# Designing an antibody against a glutaredoxin domain-containing protein

The target is a small glutaredoxin domain-containing protein. The starting binder, an antibody Fv, sits across one of its helices and a neighbouring acidic strand.

Target sequence: MGAFFLPATTRRTLKIKLYTTPTCGTCKMAGRRLDSAGADVEIVDLTEHPDLLAELKSRLNKGVSEQIQVPLFEDENDEIFDITGLPGLVARVKQ

Starting heavy and light chains: VH: EVQLVESGGGLVKPGGSLRLSCAASGFDVFFHNMHWVRQAPGKGLEWVSSIRRLGGTTYYADSVKGRFTISRDNSGNSLFLQMNSLRVEDTAVYYCARSTPVIHIGGTVTGSFNWGQGTLVTVSS VL: QSVLTQTPSASGTPGQRVTISCSGSRSNIGRSPVYWFQQFPGAAPQLLIYRDNYRPSGVPARFSGSKSDTSASLAISGLRSEDEAHYYCAAWDRSLRGAVFGGGTKVTVL

Structure prediction before any mutation:
């Protein structure tokens, strides 16, 4: 059967991975904005995932001792954005 | 400096098998999406397969699905393509490639897509 | 029969502007970033444009990419003899769950 018979009215949900720390107030605000706009937001607490933090540093071309600024967002196209990209992501979700 | 070096190409009869290798340096294959792209002599580029970073979800062109298997070896920092049930139409130069995320930090955008030099696979009676 | 349809060839004299088209669909160009690759004879492809219109370091500003709806375009302003190559567009196709390439455009400098 397959997915090609699904109704055309099925809404597409944009999936966003939101990289956070527990003390990041901006991260909480960003998460609420994306969720309210209709995004499927996956929260990733970098303090609980040292392996993911290391992977993210590698993708951002950062050394092991360099700091990462949060929030960071990752979309379905493997694009990474900082906070300056949030308005564009919100606009994409509402499309 | 990012480098990708393919090996394992050669002459093989229809129905045969080959295993291509891609030795990577300058980055860790585990953390990047990796690709095989082929080019038949005198023809354009054709995507063959990809493996997603970390969890390793694999994707295949319909023309190779069920016959080819992409894999990687994190300890050896290498990507592989196992090619079974080879056909004449699989004859091509096979390229290994790495894509990076597109990164938007402030007003600065960065991104990269690196290619190896290719290895020739000839499938012929 | 490439999933993405490219202009098969383009030519110009040095200094002219050449435009290469790439036509796709909502399952690929309409939803996914477009990449352009340059391939010189006998060489591996190289990245020319990523994510629709960004140039990697070292790519001259005379190369520009654009995208509208389900089509993409590569423009070469100030054509030089060193630009003689094949040019390929590519994008992820969400329906096929795979990358798709255009058939390539041969640019000739007269």
């Amino acid at each position: 059967m397959g997915a090609f018979f699904l109704p055309a009215t099925t809404r597409r949900t944009l999936k966003i991975k939101l990289y956070t720390t527990p003390t990041c107030g901006t991260c909480k605000m960003a998460g609420r904005r994306l969720d309210s706009a209709g995004a499927d937001v996956e929260i990733v607490d970098l303090t609980e995932h040292p392996d993911l933090l290391a992977e993210l540093k590698s993708r951002l071309n950062k050394g092991v001792s360099e700091q990462i600024q949060v929030p960071l967002f990752e979309d379905e196209n493997d694009e990474i954005f900082d906070i300056t990209g949030l308005p564009g992501l919100v606009a994409r979700v509402k499309q | 400096e990012v480098q990708l070096v393919e090996s394992g190409g050669g002459l093989v009869k229809p129905g045969g098998s080959l295993r291509l290798s891609c030795a990577a340096s300058g980055f860790d294959v585990f953390f990047h999406n990796m690709h095989w792209v082929r080019q038949a002599p005198g023809k354009g580029l054709e995507w063959v397969s990809s493996i997603r970073r970390l969890g390793g979800t694999t994707y295949y062109a319909d023309s190779v699905k069920g016959r080819f298997t992409i894999s990687r070896d994190n300890s050896g920092n290498s990507l592989f393509l196992q090619m079974n049930s080879l056909r004449v139409e699989d004859t091509a130069v096979y390229y290994c490639a790495r894509s990076t995320p597109v990164i938007h930090i402030g007003g600065t955008v960065t991104g990269s897509f690196n290619w190896g030099q290719g290895t020739l696979v000839t499938v012929s009676s | 029969q490439s999933v993405l349809t490219q202009t098969p060839s383009a030519s110009g004299t040095p200094g002219q502007r050449v435009t290469i088209s790439c036509s796709g669909s909502r399952s690929n160009i309409g939803r996914s970033p477009v990449y352009w690759f340059q391939q010189f004879p006998g060489a591996a492809p190289q990245l020319l444009i990523y994510r629709d219109n960004y140039r990697p370091s070292g790519v001259p500003a005379r190369f520009s990419g654009s995208k509208s709806d389900t089509s993409a375009s590569l423009a070469i302003s100030g054509l030089r003899s060193e630009d003689e190559a094949h040019y390929y567009c590519a994008a992820w196709d969400r329906s096929l769950r795979g990358a798709v390439f255009g058939g390539g455009t041969k640019v000739t400098v007269l």

Numbering is sequential along each chain. All structures and binding outcomes here are computed, not measured.

Heavy CDR-H3 pairs its backbone with target Ile80 and Asp82, while heavy Arg53 forms salt bridges with target Glu55, Glu74 and Asp78. Each design is compared with the reference, the best design so far.

## Heavy Met34 to Ile and His104 to Tyr

Scoring places this pair below the reference, with no reliable pose. Heavy Met34 has no steady contact, whereas His104 hydrogen-bonds to target Glu79, packs against Phe81 and joins the backbone pairing. The larger tyrosine may fit poorly, but either mutation could be responsible.

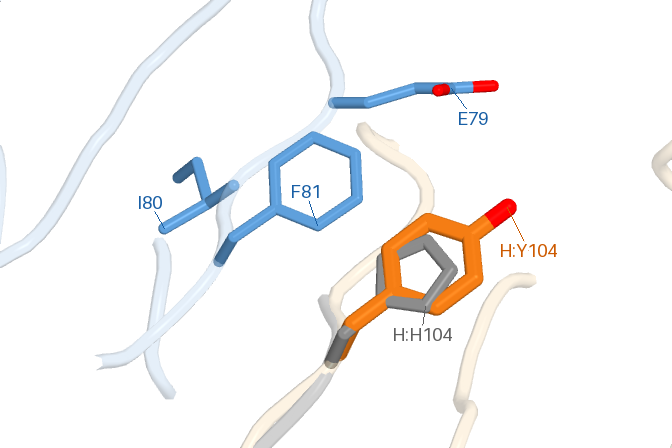
Heavy His104 to Tyr near target Glu79, Ile80 and Phe81, with the old side chain gray, the new one orange and target residues blue. Only one of the repeated predictions is pictured each time, with dashes for its possible hydrogen bonds; the text counts only contacts that most of the models share.

## Heavy His32 to Phe

Given this mutation, binding is expected to improve greatly. Histidine only grazes target Ser58; phenylalanine packs against Ser58 and Arg59, probably offering the helix a better nonpolar face.

The pose also shifts. Heavy His35 reaches Phe5 in the target's N-terminal tail, and heavy Val102 gains a backbone hydrogen bond to Asp78, although heavy Asn33 and Arg52 let go of that aspartate. This becomes the reference.

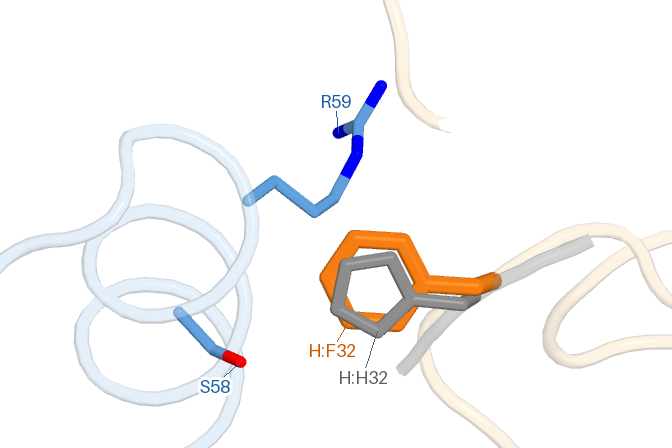
Heavy His32 to Phe beside target Ser58 and Arg59.

## Heavy Phe32 to Val and Gly106 to Pro

This variant's predicted binding is far worse, and no dependable pose emerges. Valine removes the ring lying against the helix. Proline restricts the backbone where glycine hydrogen-bonds to target Asp82. Either could be damaging.

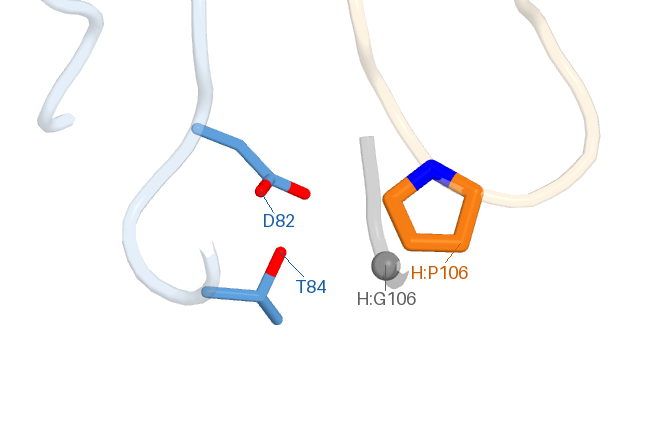
Heavy Gly106 to Pro near target Asp82 and Thr84.

## Light Ala90 to Asp

Predicted affinity drops sharply. Alanine packs against target Phe5, while aspartate makes no lasting contact. Heavy His35, light Tyr35 and light Trp92 also lose packing on Phe4 or Phe5. A charge is probably costly in this nonpolar pocket, and restored bonds to Asp78 do not compensate.

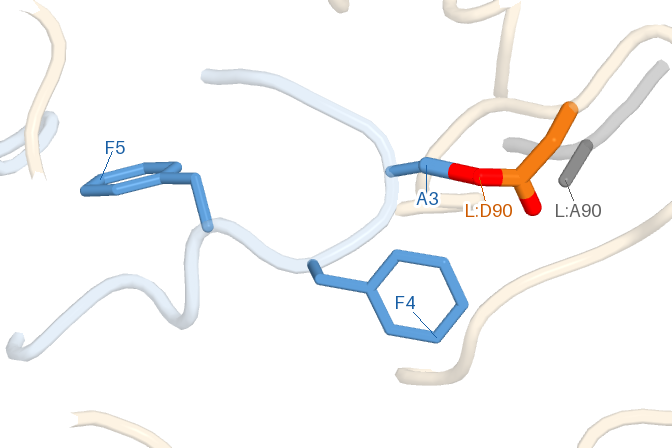
Light Ala90 to Asp near target Ala3, Phe4 and Phe5.

## Heavy Ser99 to Thr

Modelled recognition of the target stays about the same. Both residues pack against target Phe4, so the extra methyl group seems to fit without adding much. Serine stays.

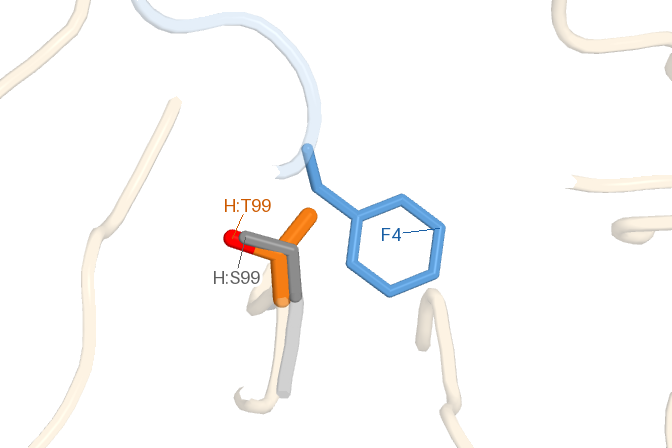
Heavy Ser99 to Thr beside target Phe4.

## Heavy Phe113 to Met

Methionine scores above the reference. Both side chains pack against target Phe4 and Phe5, but flexible methionine may let those rings settle better. Heavy His35 now reaches target Leu6, Ser50 hydrogen-bonds to the Phe5 backbone, and Asn33 regains its bond to Asp78. This design is the new reference.

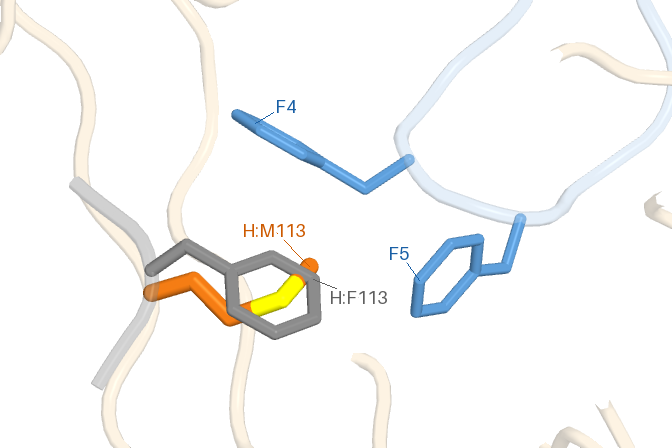
Heavy Phe113 to Met beside target Phe4 and Phe5.

## Heavy Asn33 to Asp

Expected binding is greatly diminished, with no reliable pose. Asparagine packs on target Leu6 and hydrogen-bonds to Asp78. Aspartate has nearly the same shape but cannot donate that bond, and its charge probably repels Asp78.

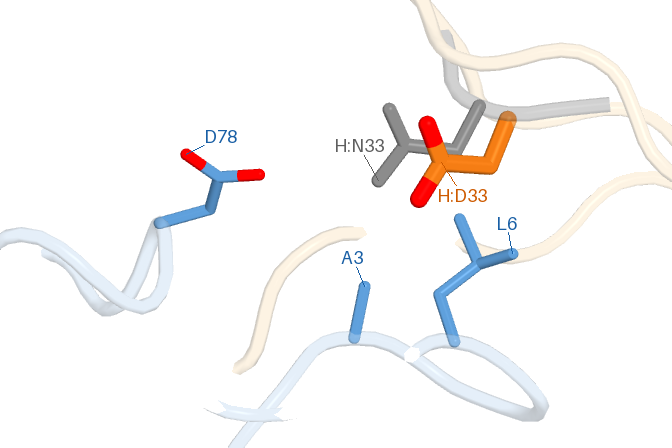
Heavy Asn33 to Asp near target Ala3, Leu6 and Asp78.

## Heavy Phe32 to Asn

The prediction is far worse than the reference. The ring's packing on target Arg59 gives way to a glancing contact with Glu55. Heavy Phe31 moves off Ser58 toward Asp51 and Leu52, and some tail contacts disappear. The large nonpolar ring seems to hold the whole pose in place.

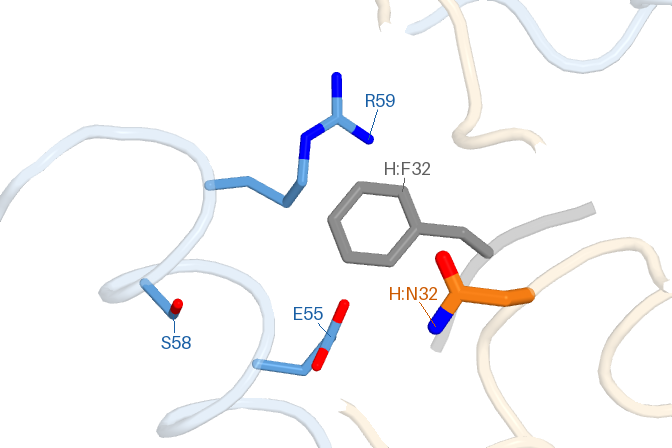
Heavy Phe32 to Asn near target Glu55, Ser58 and Arg59.

## Heavy Ser99 to Ala

Computed affinity holds roughly level. Alanine loses serine's contact with target Phe4, and light Phe37 switches from Phe5 to Phe4 as other light-chain contacts loosen. The hydroxyl appears dispensable, but the reference stands.

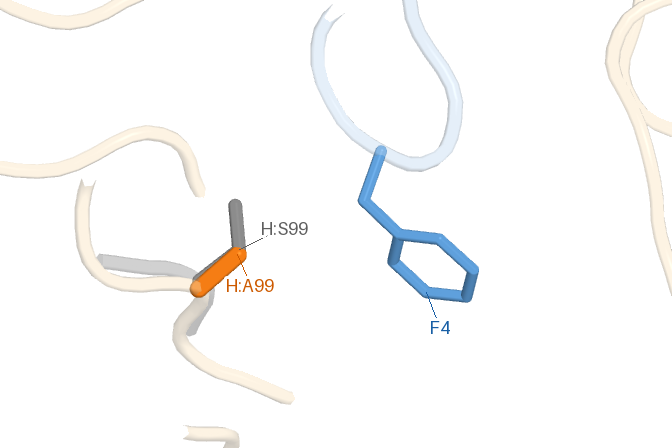
Heavy Ser99 to Ala near target Phe4.

## Heavy Tyr59 to Gln

Predicted recognition is essentially intact. Tyrosine packs against target Leu6 and Pro7, glutamine against Pro7 alone, suggesting that the ring contributes little. The mutation is not kept.

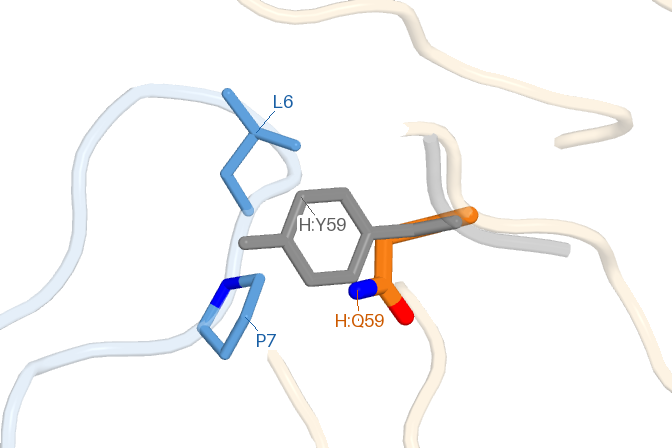
Heavy Tyr59 to Gln near target Leu6 and Pro7.

## Heavy Phe30 to Asn and Val102 to Ile

Together these score above the reference and are carried forward. Neither residue at heavy position 30 makes steady contact with the target. Isoleucine keeps valine's backbone bonds to target Asp78 and Ile80 and its packing on Glu79, and also reaches Phe4. This comparison cannot divide the credit.

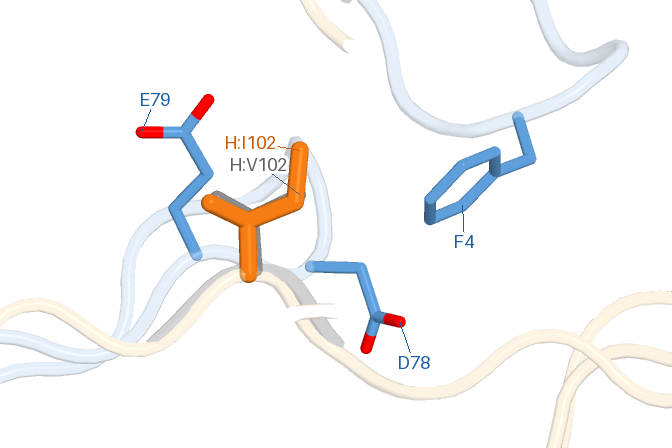
Heavy Val102 to Ile near target Phe4, Asp78 and Glu79.

## Heavy Phe31 to His

Binding is expected to be largely unaltered. Histidine preserves the packing on target Glu55 and Ser58 and adds a hydrogen bond to Ser58. That bond may merely replace one with water. Phenylalanine stays.

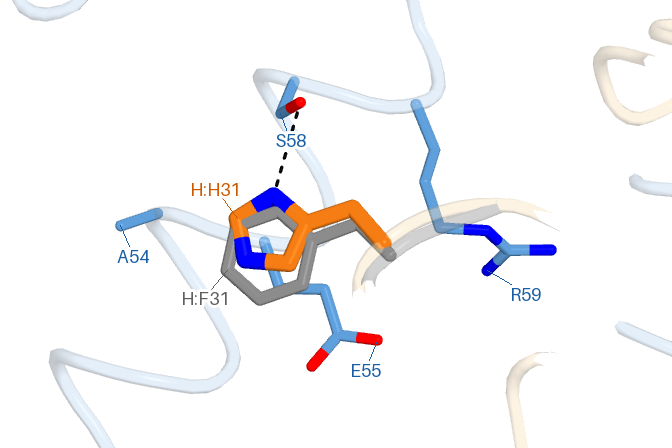
Heavy Phe31 to His near target Ala54, Glu55, Ser58 and Arg59.

## Light Tyr35 to Phe

This variant's predicted binding is about equivalent, so the reference stands. Removing the hydroxyl costs a hydrogen bond to the target Gly2 backbone, but the ring still packs on Phe4. The bond seems to matter little.

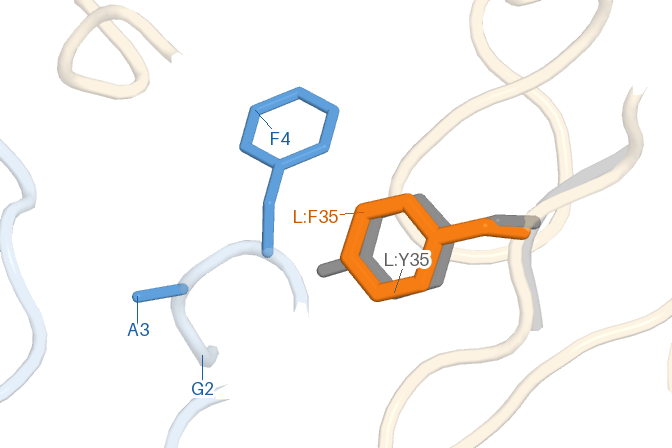
Light Tyr35 to Phe near target Gly2, Ala3 and Phe4.

## Heavy Tyr59 to Glu and Ile102 to Thr

Modelled affinity barely moves, and neither mutation is kept. Glutamate still packs on target Leu6 and Pro7. Threonine loses the packing on Phe4 and Glu79 but retains both backbone bonds, which may be this position's main job.

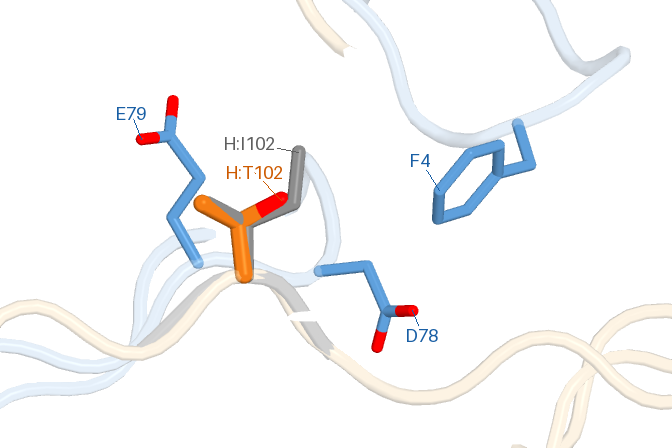
Heavy Ile102 to Thr near target Phe4, Asp78 and Glu79.

## Heavy Phe31 to Val and Tyr59 to Leu

Computed recognition remains comparable. Valine keeps target Glu55 and trades Ser58 for Arg59; leucine keeps Pro7 but loses Leu6. Heavy Arg53 loses its Glu55 salt bridge while light Tyr35 gains tail contacts, so the effects may cancel. The reference stands.

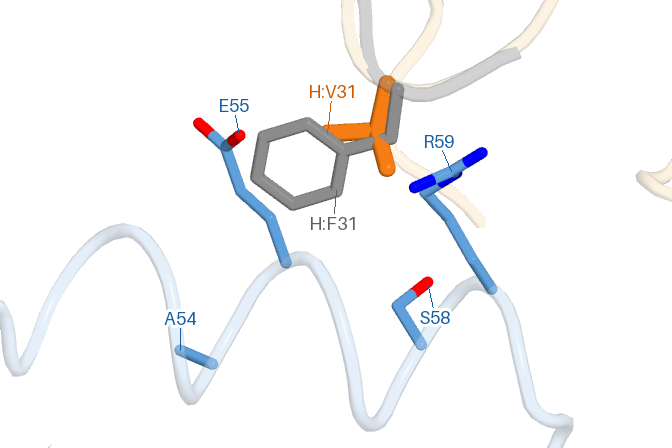
Heavy Phe31 to Val near target Ala54, Glu55, Ser58 and Arg59.

## Heavy Phe31 to Trp

Tryptophan scores about level with the reference and is not kept. Its larger ring adds target Ala54 to the contacts with Glu55 and Ser58. There is apparently room here, but little reward for filling it.

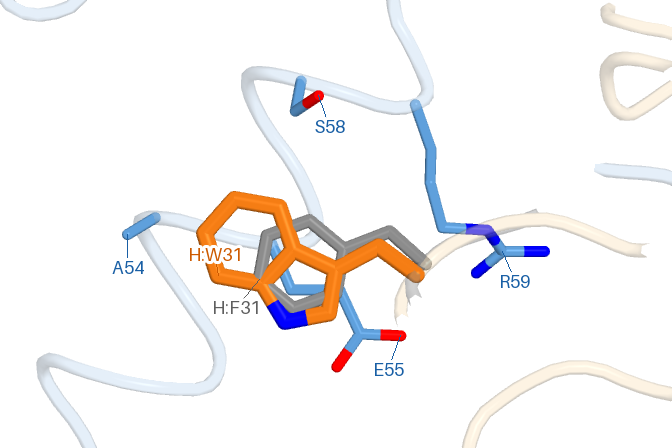
Heavy Phe31 to Trp near target Ala54, Glu55, Ser58 and Arg59.

## Heavy Phe31 to Lys

With lysine, expected binding is diminished. It packs on target Glu55 without forming a salt bridge and loses Ser58. Valine also loses Ser58, so the likelier problem is an unpaired positive charge near target Arg59.

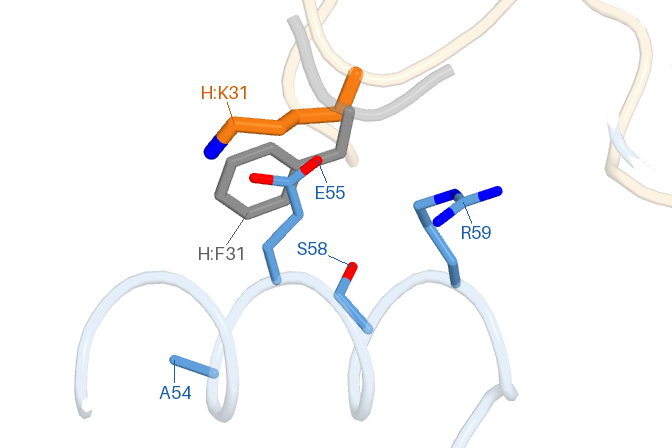
Heavy Phe31 to Lys near target Ala54, Glu55, Ser58 and Arg59.

## Heavy Ile102 to Val

This reversion is predicted to bind about as well as the reference, which stands. Valine loses target Phe4 but keeps the Glu79 packing and backbone bonds. The earlier paired gain may therefore owe more to heavy Asn30, an effect the contacts do not explain.

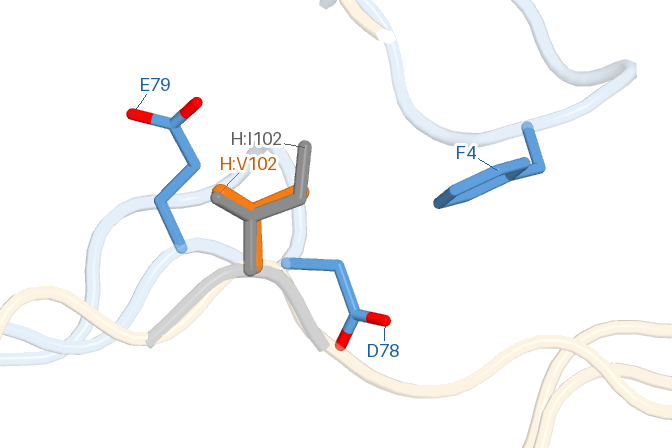
Heavy Ile102 to Val near target Phe4, Asp78 and Glu79.

## The final design

The best design carries heavy Phe30 to Asn, His32 to Phe, Val102 to Ile and Phe113 to Met. It is predicted to bind far better than the start, with a confidently modelled interface.

Final heavy and light chains: VH: EVQLVESGGGLVKPGGSLRLSCAASGFDVNFFNMHWVRQAPGKGLEWVSSIRRLGGTTYYADSVKGRFTISRDNSGNSLFLQMNSLRVEDTAVYYCARSTPIIHIGGTVTGSMNWGQGTLVTVSS VL: QSVLTQTPSASGTPGQRVTISCSGSRSNIGRSPVYWFQQFPGAAPQLLIYRDNYRPSGVPARFSGSKSDTSASLAISGLRSEDEAHYYCAAWDRSLRGAVFGGGTKVTVL

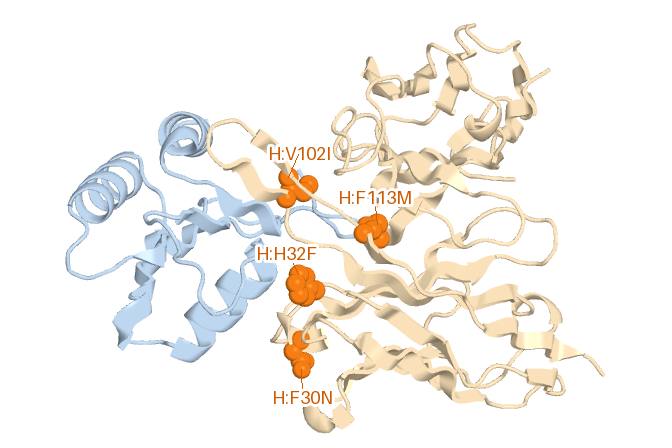
The whole final complex, with the target pale blue, the binder pale orange and side chains that differ from the start as orange spheres.

## What this target wants from a binder

At the target's helix, the predictions favor a nonpolar aromatic ring at heavy position 32, packed against Arg59. Heavy position 31 accepts several uncharged side chains.

At the acidic strand, they favor neutral heavy Asn33 beside target Asp78. The best design also retains the salt bridges of heavy Arg53 and light Arg51, and the backbone bonds from heavy positions 102, 104 and 106. Side-chain identity seems flexible at 102.

At the tail, they favor enclosing target Phe4 and Phe5 between the two chains, with flexible, nonpolar methionine at heavy 113 and small, uncharged alanine at light 90. Heavy 59 is permissive, and heavy 99 takes several small residues.

The predictions argue against aspartate at heavy 33 or light 90, asparagine at heavy 32 and lysine at heavy 31. Heavy Tyr104 and Pro106 also deserve caution, though each appears only alongside another mutation.